# Side-chain swaps in a minibinder against a Klebsiella DUF1202 protein

The target is a DUF1202 family protein from Klebsiella, possibly a single domain of it. The binder is a 93-residue helical miniprotein. Nothing here is measured: every structure, and the effect of every swap, is inferred from computational prediction.

Target sequence: MKEAWKTLTVLMIASPCYVLADANTPTDDVVKKQFAEQTGGIMRLQSVTLKQLDARGNQATYMLEGDMAAAEDLYICVGVAGDYFFYERVWTRGRPVKFSAMMTAVGTKDSGWQTEFFSLQMAAKRGGRTLKEIGVMVPTY

Starting binder sequence: MVKREDVMDAVRAVIAELEDIMGGDEEFEREAEMIEKGKFSIKEIKEVLERWRKIFLERSEENPDLFALNSPDKIKRLFNIVFDILDRALEED

The predicted pose of the binder on its target:
């Protein structure tokens, strides 16, 4: 039933009360898009599965699992020797890393969703800077 | 119907968020381990999380630089979400 409604909804893409009635779960594409937007385009989800934990009114809570990757190589400073700074690449552009997180999604009247992500867990360093942010490769000012 | 498995997923999210603040605290680590091993009822888990929330809020107000974690308000929202899940699980029992 739920998949049949989702499939019908996807095929009929219009201004649709029908889509809203069955699409009480954000699609993978919505989740991926909003995750990327909320990280300023630096991190993206390559795959995600959603497991609903709870739903109340227009809000639902999910556990997410899947693969994520950085949109660019990311580095951290690991040492200094004299005038030299040593960086380690901690994210390779496009290389998937397993992740889990919790997400809330609040439905809007526009058939949209507004998401918030929590408790991101992954087997990699959480941060890092691009070569541009380090300032060596792209002089500005 | 709220499954215990789903409750535990939500609680693990809280534990993960608090590890940076409360990691190394013997009582926190012990209670987190007991929760993970299924040693507590849902009611007992709620009681533990209520204490953790109080401690977290006190520490974040006392030492802002120590808790220069991104978004203490976000952690408060996480607690509220998880408490709602726990409360629903208790009501169904």
């Amino acid at each position: 039933m739920k998949e049949a409604w989702k499939t019908l909804t996807v095929l009929m893409i219009a201004s649709p009360c029908y889509v809203l009635a069955d699409a009480n779960t954000p699609t993978d594409d919505v989740v991926k898009k909003q995750f990327a937007e909320q990280t300023g385009g630096i991190m993206r989800l390559q795959s995600v599965t959603l497991k609903q934990l709870d739903a109340r009114g227009n809000q639902a809570t999910y556990m997410l699992e899947g693969d994520m990757a950085a949109a660019e190589d990311l580095y951290i400073c690991v040492g200094v020797a004299g005038d030299y700074f040593f960086y380690e690449r901690v994210w390779t552009r496009g290389r998937p890393v397993k992740f889990s997180a919790m997400m809330t999604a609040v439905g809007t009247k526009d058939s949209g969703w507004q998401t918030e992500f929590f408790s991101l867990q992954m087997a990699a360093k959480r941060g890092g800077r691009t070569l541009k942010e380090i300032g060596v490769m792209v002089p500005t000012y | 119907m709220v499954k215990r498995e789903d409750v535990m997923d939500a609680v693990r999210a809280v534990i993960a968020e608090l590890e940076d603040i409360m990691g190394g605290d013997e009582e926190f680590e012990r209670e987190a381990e007991m929760i993970e091993k299924g040693k507590f009822s849902i009611k007992e888990i709620k009681e533990v999380l209520e204490r953790w929330r109080k401690i977290f809020l006190e520490r974040s107000e006392e030492n802002p630089d120590l808790f220069a974690l991104n978004s203490p308000d976000k952690i408060k929202r996480l607690f509220n979400i998880v408490f709602d899940i726990l409360d629903r699980a208790l009501e169904e029992d």

The site lies mostly on the target's strands. Leu53, Met63, Met102 and Phe118 offer nonpolar surface, accompanied by Thr61, Thr104 and the charged Lys51, Asp54, Arg56 and Glu116. The binder meets it with helices 1 and 4. Each candidate is built on the running best, initially the starting design, and compared with it.

## 1. Positions 6, 81 and 82

The variant with aspartate 6 to proline, isoleucine 81 to glutamate and valine 82 to phenylalanine looks like a worse binder in the prediction, with no reliable pose. Binder Asp6 had formed a salt bridge with target Lys51, and Ile81 had rested against target Thr61, Thr104 and Phe118. Proline in a helix, charge at a packed position or added bulk near target Met102 could each be responsible.

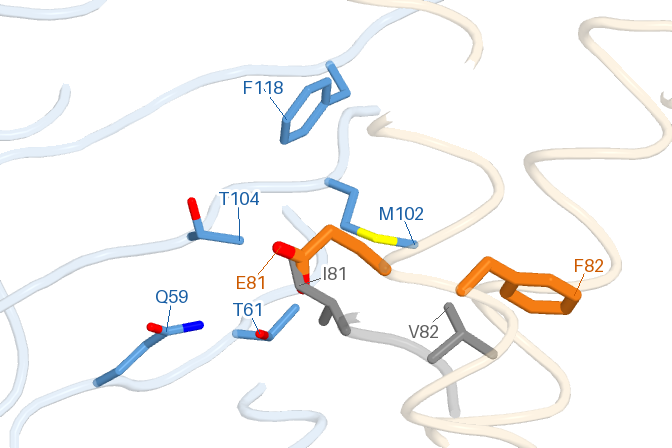
Isoleucine 81 to glutamate and valine 82 to phenylalanine near target Thr61, Met102, Thr104 and Phe118, with old side chains gray, new ones orange and target residues blue. These views use one predicted model apiece and draw its polar contacts as dashes; the description keeps to bonds found in a majority of the models.

## 2. Positions 10, 77, 81 and 84

Together, alanine 10 to lysine, arginine 77 to tyrosine, isoleucine 81 to methionine and aspartate 84 to lysine are a predicted loss for binding. The model cannot place this candidate with confidence. Tyrosine cannot keep the salt bridge to target Glu116, and lysine 10 brings charge near target Leu53 and Met102, but no swap is tested alone.

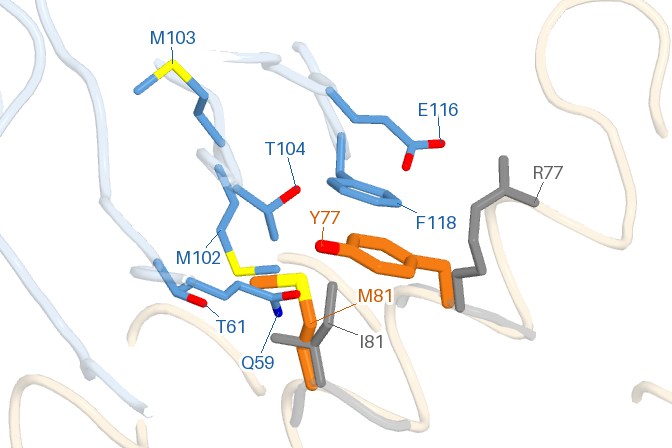
Isoleucine 81 to methionine and arginine 77 to tyrosine, laid onto the earlier pose near target Thr61, Thr104, Glu116 and Phe118.

## 3. Position 77

From what the model says, arginine 77 to valine likely diminishes binding, and the pose becomes uncertain. Binder Arg77 had paired with target Glu116 and lain against Phe118. Valine has neither the charge nor the reach, which suggests that one or both matter here.

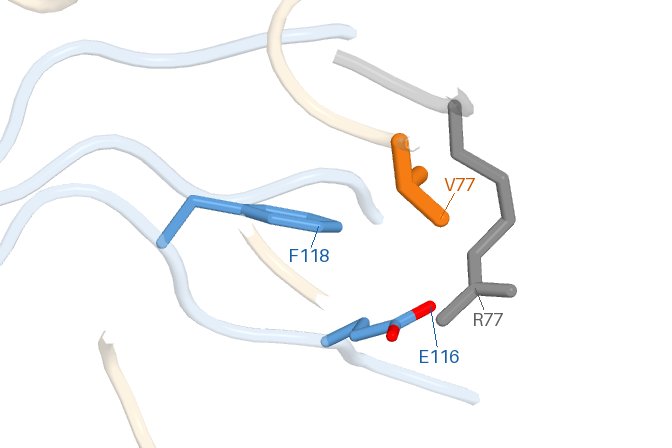
Arginine 77 to valine beside target Glu116 and Phe118.

## 4. Positions 12, 16, 78 and 88

The candidate with arginine 12 to glutamate, alanine 16 to glutamine, leucine 78 to isoleucine and arginine 88 to glutamine is predicted to bind worse, and has no dependable pose. Glutamine 88 lacks the charge that paired with target Asp54, while isoleucine reshapes a side chain that met target Met102 and Phe118. The effects cannot be separated.

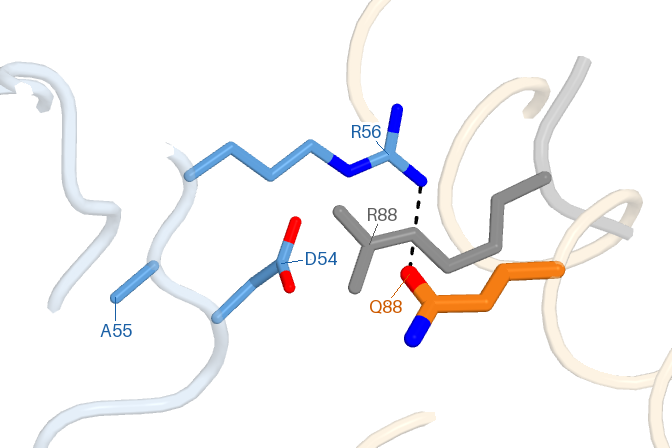
Arginine 88 to glutamine beside target Asp54, Ala55 and Arg56.

## 5. Position 88

Arginine 88 to lysine is a computed gain for binding. Lysine keeps the salt bridge to target Asp54, gives up a hydrogen bond to the Ala55 backbone and no longer crowds the like-charged Arg56. Binder Asp84 also gains a backbone hydrogen bond with target Arg56. Relief of repulsion is a plausible cause, and Lys88 is carried forward.

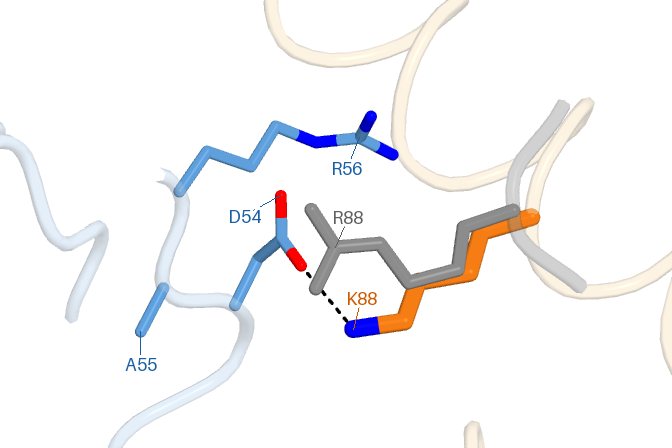
Arginine 88 to lysine beside target Asp54, Ala55 and Arg56.

## 6. Positions 17, 74 and 78

Combining glutamate 17 to aspartate, lysine 74 to arginine and leucine 78 to phenylalanine likely weakens binding, according to the model, which finds no convincing placement. The shorter aspartate may not reach the target Ser119 backbone that Glu17 bonded to. Alternatively, the two larger side chains may crowd target Phe118.

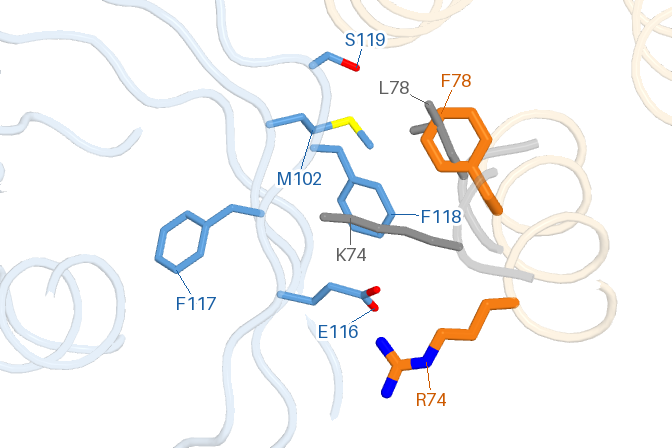
Lysine 74 to arginine and leucine 78 to phenylalanine, laid onto the earlier pose near target Met102, Glu116 and Phe118.

## 7. Position 78

The leucine 78 to valine variant is modelled as a worse binder than the running best. Valine still touches target Phe118 but loses Met102, while binder Glu17 gains a hydrogen bond to target Ser119. A short, β-branched side chain may fill this space poorly and suit the helix less well.

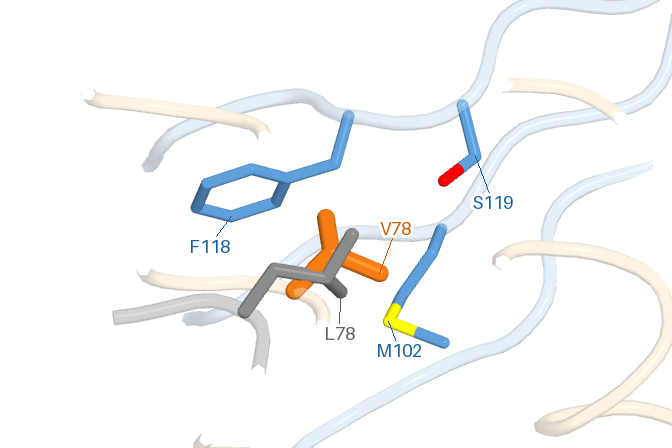
Leucine 78 to valine near target Met102, Phe118 and Ser119.

## 8. Position 78

Leucine 78 to methionine is predicted to be binding-neutral, and Leu78 stays. Like valine, methionine keeps target Phe118 and loses Met102, so that lost contact alone does not explain valine's result. Side-chain length or helix preference is the more likely difference.

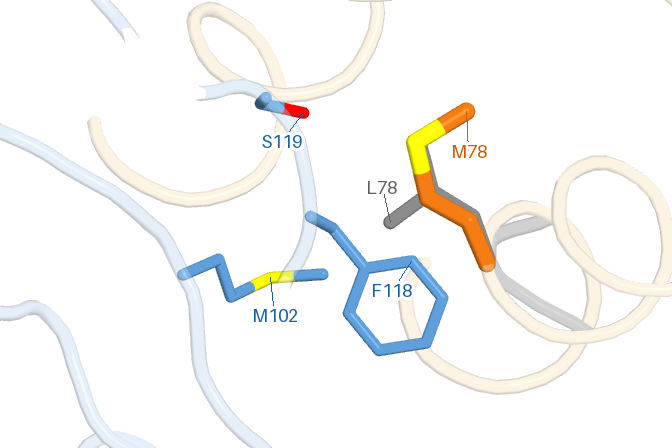
Leucine 78 to methionine near target Met102, Phe118 and Ser119.

## 9. Position 13

The model indicates that alanine 13 to valine likely enhances binding. Valine keeps target Met102 and adds Phe118, and binder Ile85 now meets target Leu53. The added nonpolar contact appears to outweigh several losses: position 13's backbone hydrogen bond with target Ser119, and the contacts of binder Ala16, Asp20 and Leu78 with target Gln121, Arg126 and Met102, respectively. Val13 is retained.

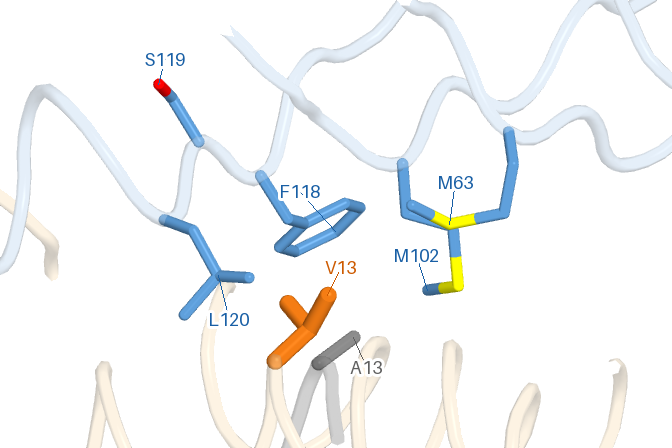
Alanine 13 to valine among target Met63, Met102, Phe118 and Ser119.

## 10. Position 78

The leucine 78 to proline variant looks like a far worse binder in the prediction, with no trustworthy pose. Proline removes the leucine that lay against target Phe118 and cannot donate a helical backbone hydrogen bond, so it probably distorts helix 4.

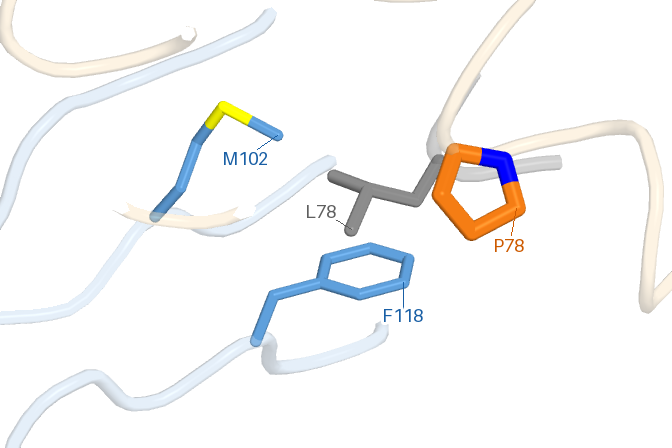
Leucine 78 to proline, laid onto the earlier pose near target Met102 and Phe118.

## 11. Positions 74, 77, 84 and 88

Lysine 74 to glycine, arginine 77 to glutamine, aspartate 84 to serine and lysine 88 to arginine amount to a large predicted loss for binding. No pose is well supported. The candidate removes both positive side chains facing target Glu116, puts flexible glycine in a helix and reverses the earlier favorable swap beside target Arg56. Any of these may contribute.

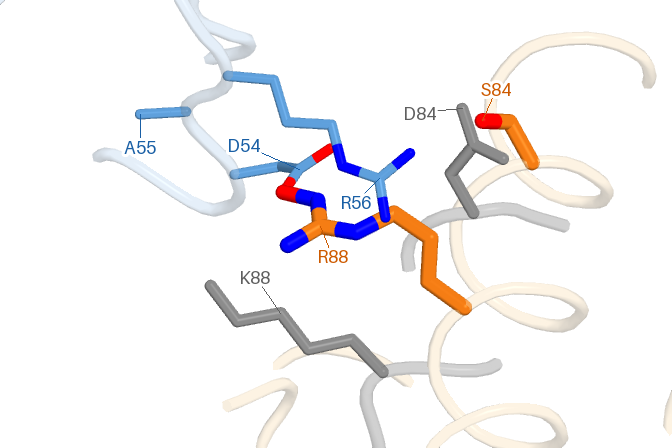
Lysine 88 to arginine and aspartate 84 to serine near target Asp54, Ala55 and Arg56.

## 12. Positions 6, 74 and 84

By the model's account, aspartate 6 to glutamate, lysine 74 to asparagine and aspartate 84 to proline together likely diminish binding greatly, leaving the placement unresolved. Proline within helix 4 is a natural suspect. Asparagine may also be too short to replace Lys74 against target Glu116, Phe118 and the Phe117 backbone.

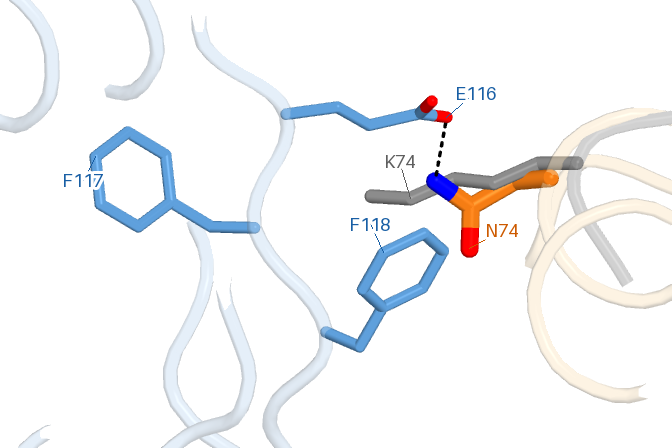
Lysine 74 to asparagine beside target Glu116, Phe117 and Phe118.

## 13. Positions 9, 16, 74 and 84

The candidate with aspartate 9 to alanine, alanine 16 to aspartate, lysine 74 to histidine and aspartate 84 to arginine is predicted to be a better binder. His74 trades a hydrogen bond to the target Phe117 backbone for one to Glu116 and stays against Phe118. Arg84 adds a salt bridge to target Asp54, despite lying near Arg56. Ala9 keeps target Met63 but loses the Lys51 salt bridge, and Asp16 exchanges target Leu120 for glancing contacts.

The new bonds to the two acidic residues may explain the gain, although neither is isolated. All four swaps are carried forward.

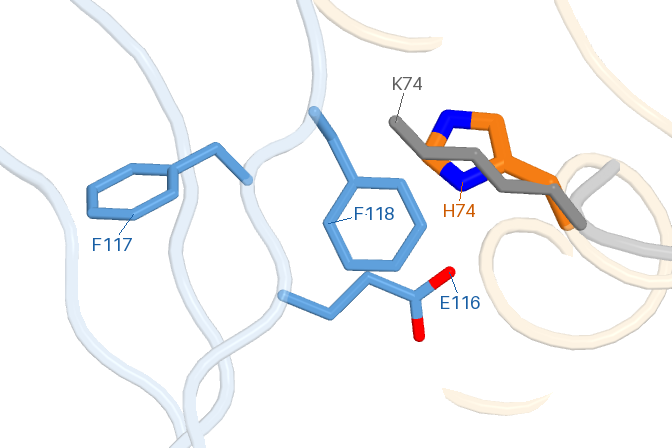
Lysine 74 to histidine beside target Glu116, Phe117 and Phe118.

## 14. Positions 6, 69, 85 and 88

Aspartate 6 to phenylalanine, leucine 69 to isoleucine, isoleucine 85 to methionine and lysine 88 to glutamate are jointly a computed loss for binding. Phe6 touches target Lys51 and Leu53 without the salt bridge, and Glu88 turns attraction to target Asp54 into likely repulsion. Met85 only grazes target Leu53, and Ile69 drops a marginal contact with target Lys125. Binder Ala9 and Ile81 also lose target Met63 and Thr61, respectively. The broken charge pairs are plausible causes, but packing suffers too.

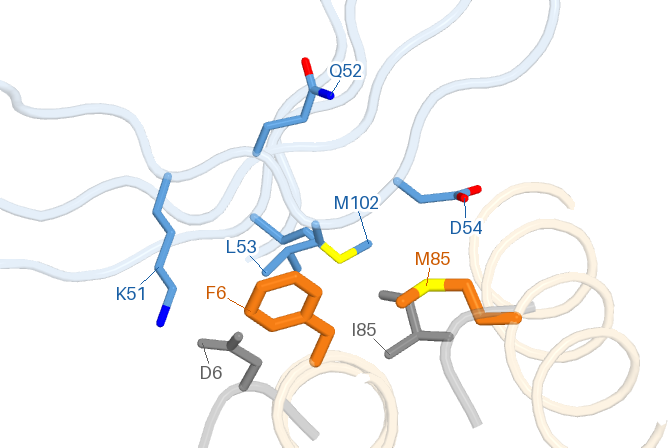
Aspartate 6 to phenylalanine and isoleucine 85 to methionine near target Lys51, Leu53 and Asp54.

## 15. Positions 10, 19, 20 and 70

From what the model says, alanine 10 to leucine, glutamate 19 to lysine, aspartate 20 to glutamate and asparagine 70 to glutamate together likely have little effect on binding. Leu10 settles against target Leu53, Met63 and Met102, and Glu70 pairs with target Lys125. Positions 19 and 20 make little or no contact. The contacts do not explain the lack of gain, and none of these swaps is kept.

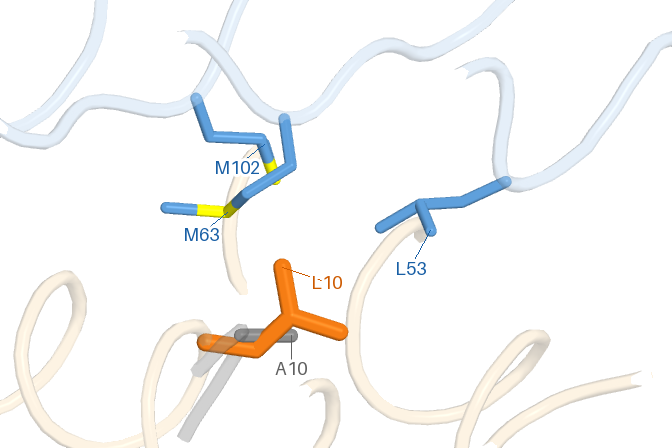
Alanine 10 to leucine among target Leu53, Met63 and Met102.

## 16. Positions 2, 69 and 82

The variant with valine 2 to leucine, leucine 69 to glutamine and valine 82 to isoleucine is modelled as a better binder than the running best. Leu2 reaches target Leu53, which binder Asp6 now leaves, while Gln69 and Ile82 stay clear of the target. Binder Val13 adds target Ala101, and Lys88 gains a hydrogen bond to the target Leu53 backbone. Nonpolar cover for Leu53 may help, though the credit belongs to the set, which is kept.

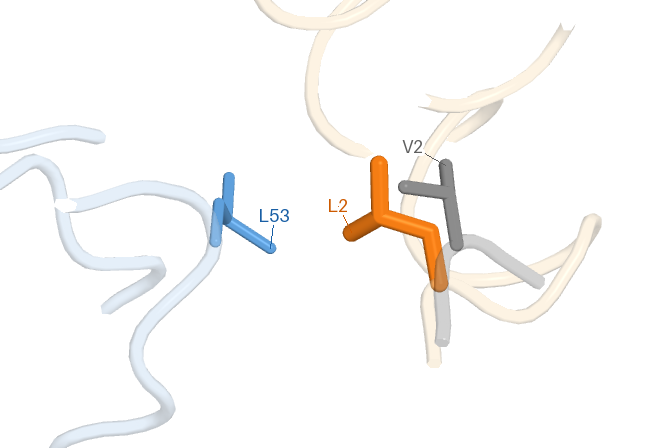
Valine 2 to leucine beside target Leu53.

## The resulting design

Candidate 16 is the overall best, carrying the swaps from candidates 5, 9, 13 and 16. It is predicted to bind far better than the starting design, with a confidently modelled interface.

Final binder sequence: MLKREDVMAAVRVVIDELEDIMGGDEEFEREAEMIEKGKFSIKEIKEVLERWRKIFLERSEENPDLFAQNSPDHIKRLFNIIFRILDKALEED

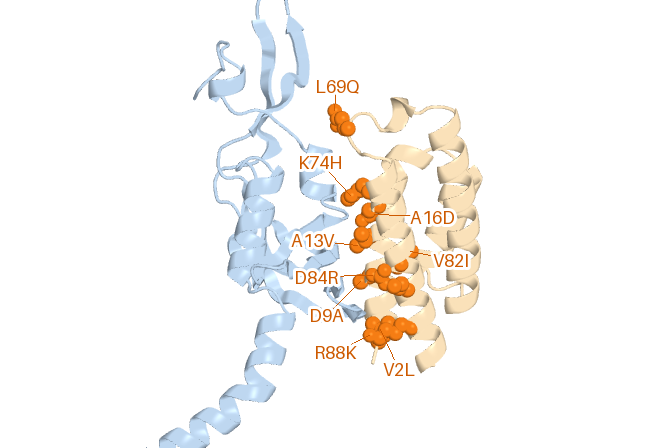
The final complex, with the target pale blue, the binder pale orange and side chains that differ from the start as orange spheres.

## What this target wants from a binder

The predictions favor a nonpolar center over target Met102 and Phe118, made of binder Val13, Leu78 and Ile81. Single swaps support valine over alanine at 13, and leucine or methionine at 78. Binder Leu2 and Ile85 cover target Leu53, although their individual value is untested.

Around this center, the predictions favor complementary polar groups. Binder Arg77 and His74 engage target Glu116, while Lys88 and Arg84 pair with target Asp54. The direct evidence supports arginine over valine at 77 and lysine over arginine at 88. Binder Asp6 holds target Lys51, and Glu17 bonds to the target Ser119 backbone.

The predictions disfavor valine at 77 or 78 and, strongly, proline at 78. On the weaker evidence of combined swaps, they also argue against other helical prolines, an acidic residue at 81 or 88, and glycine or asparagine at 74.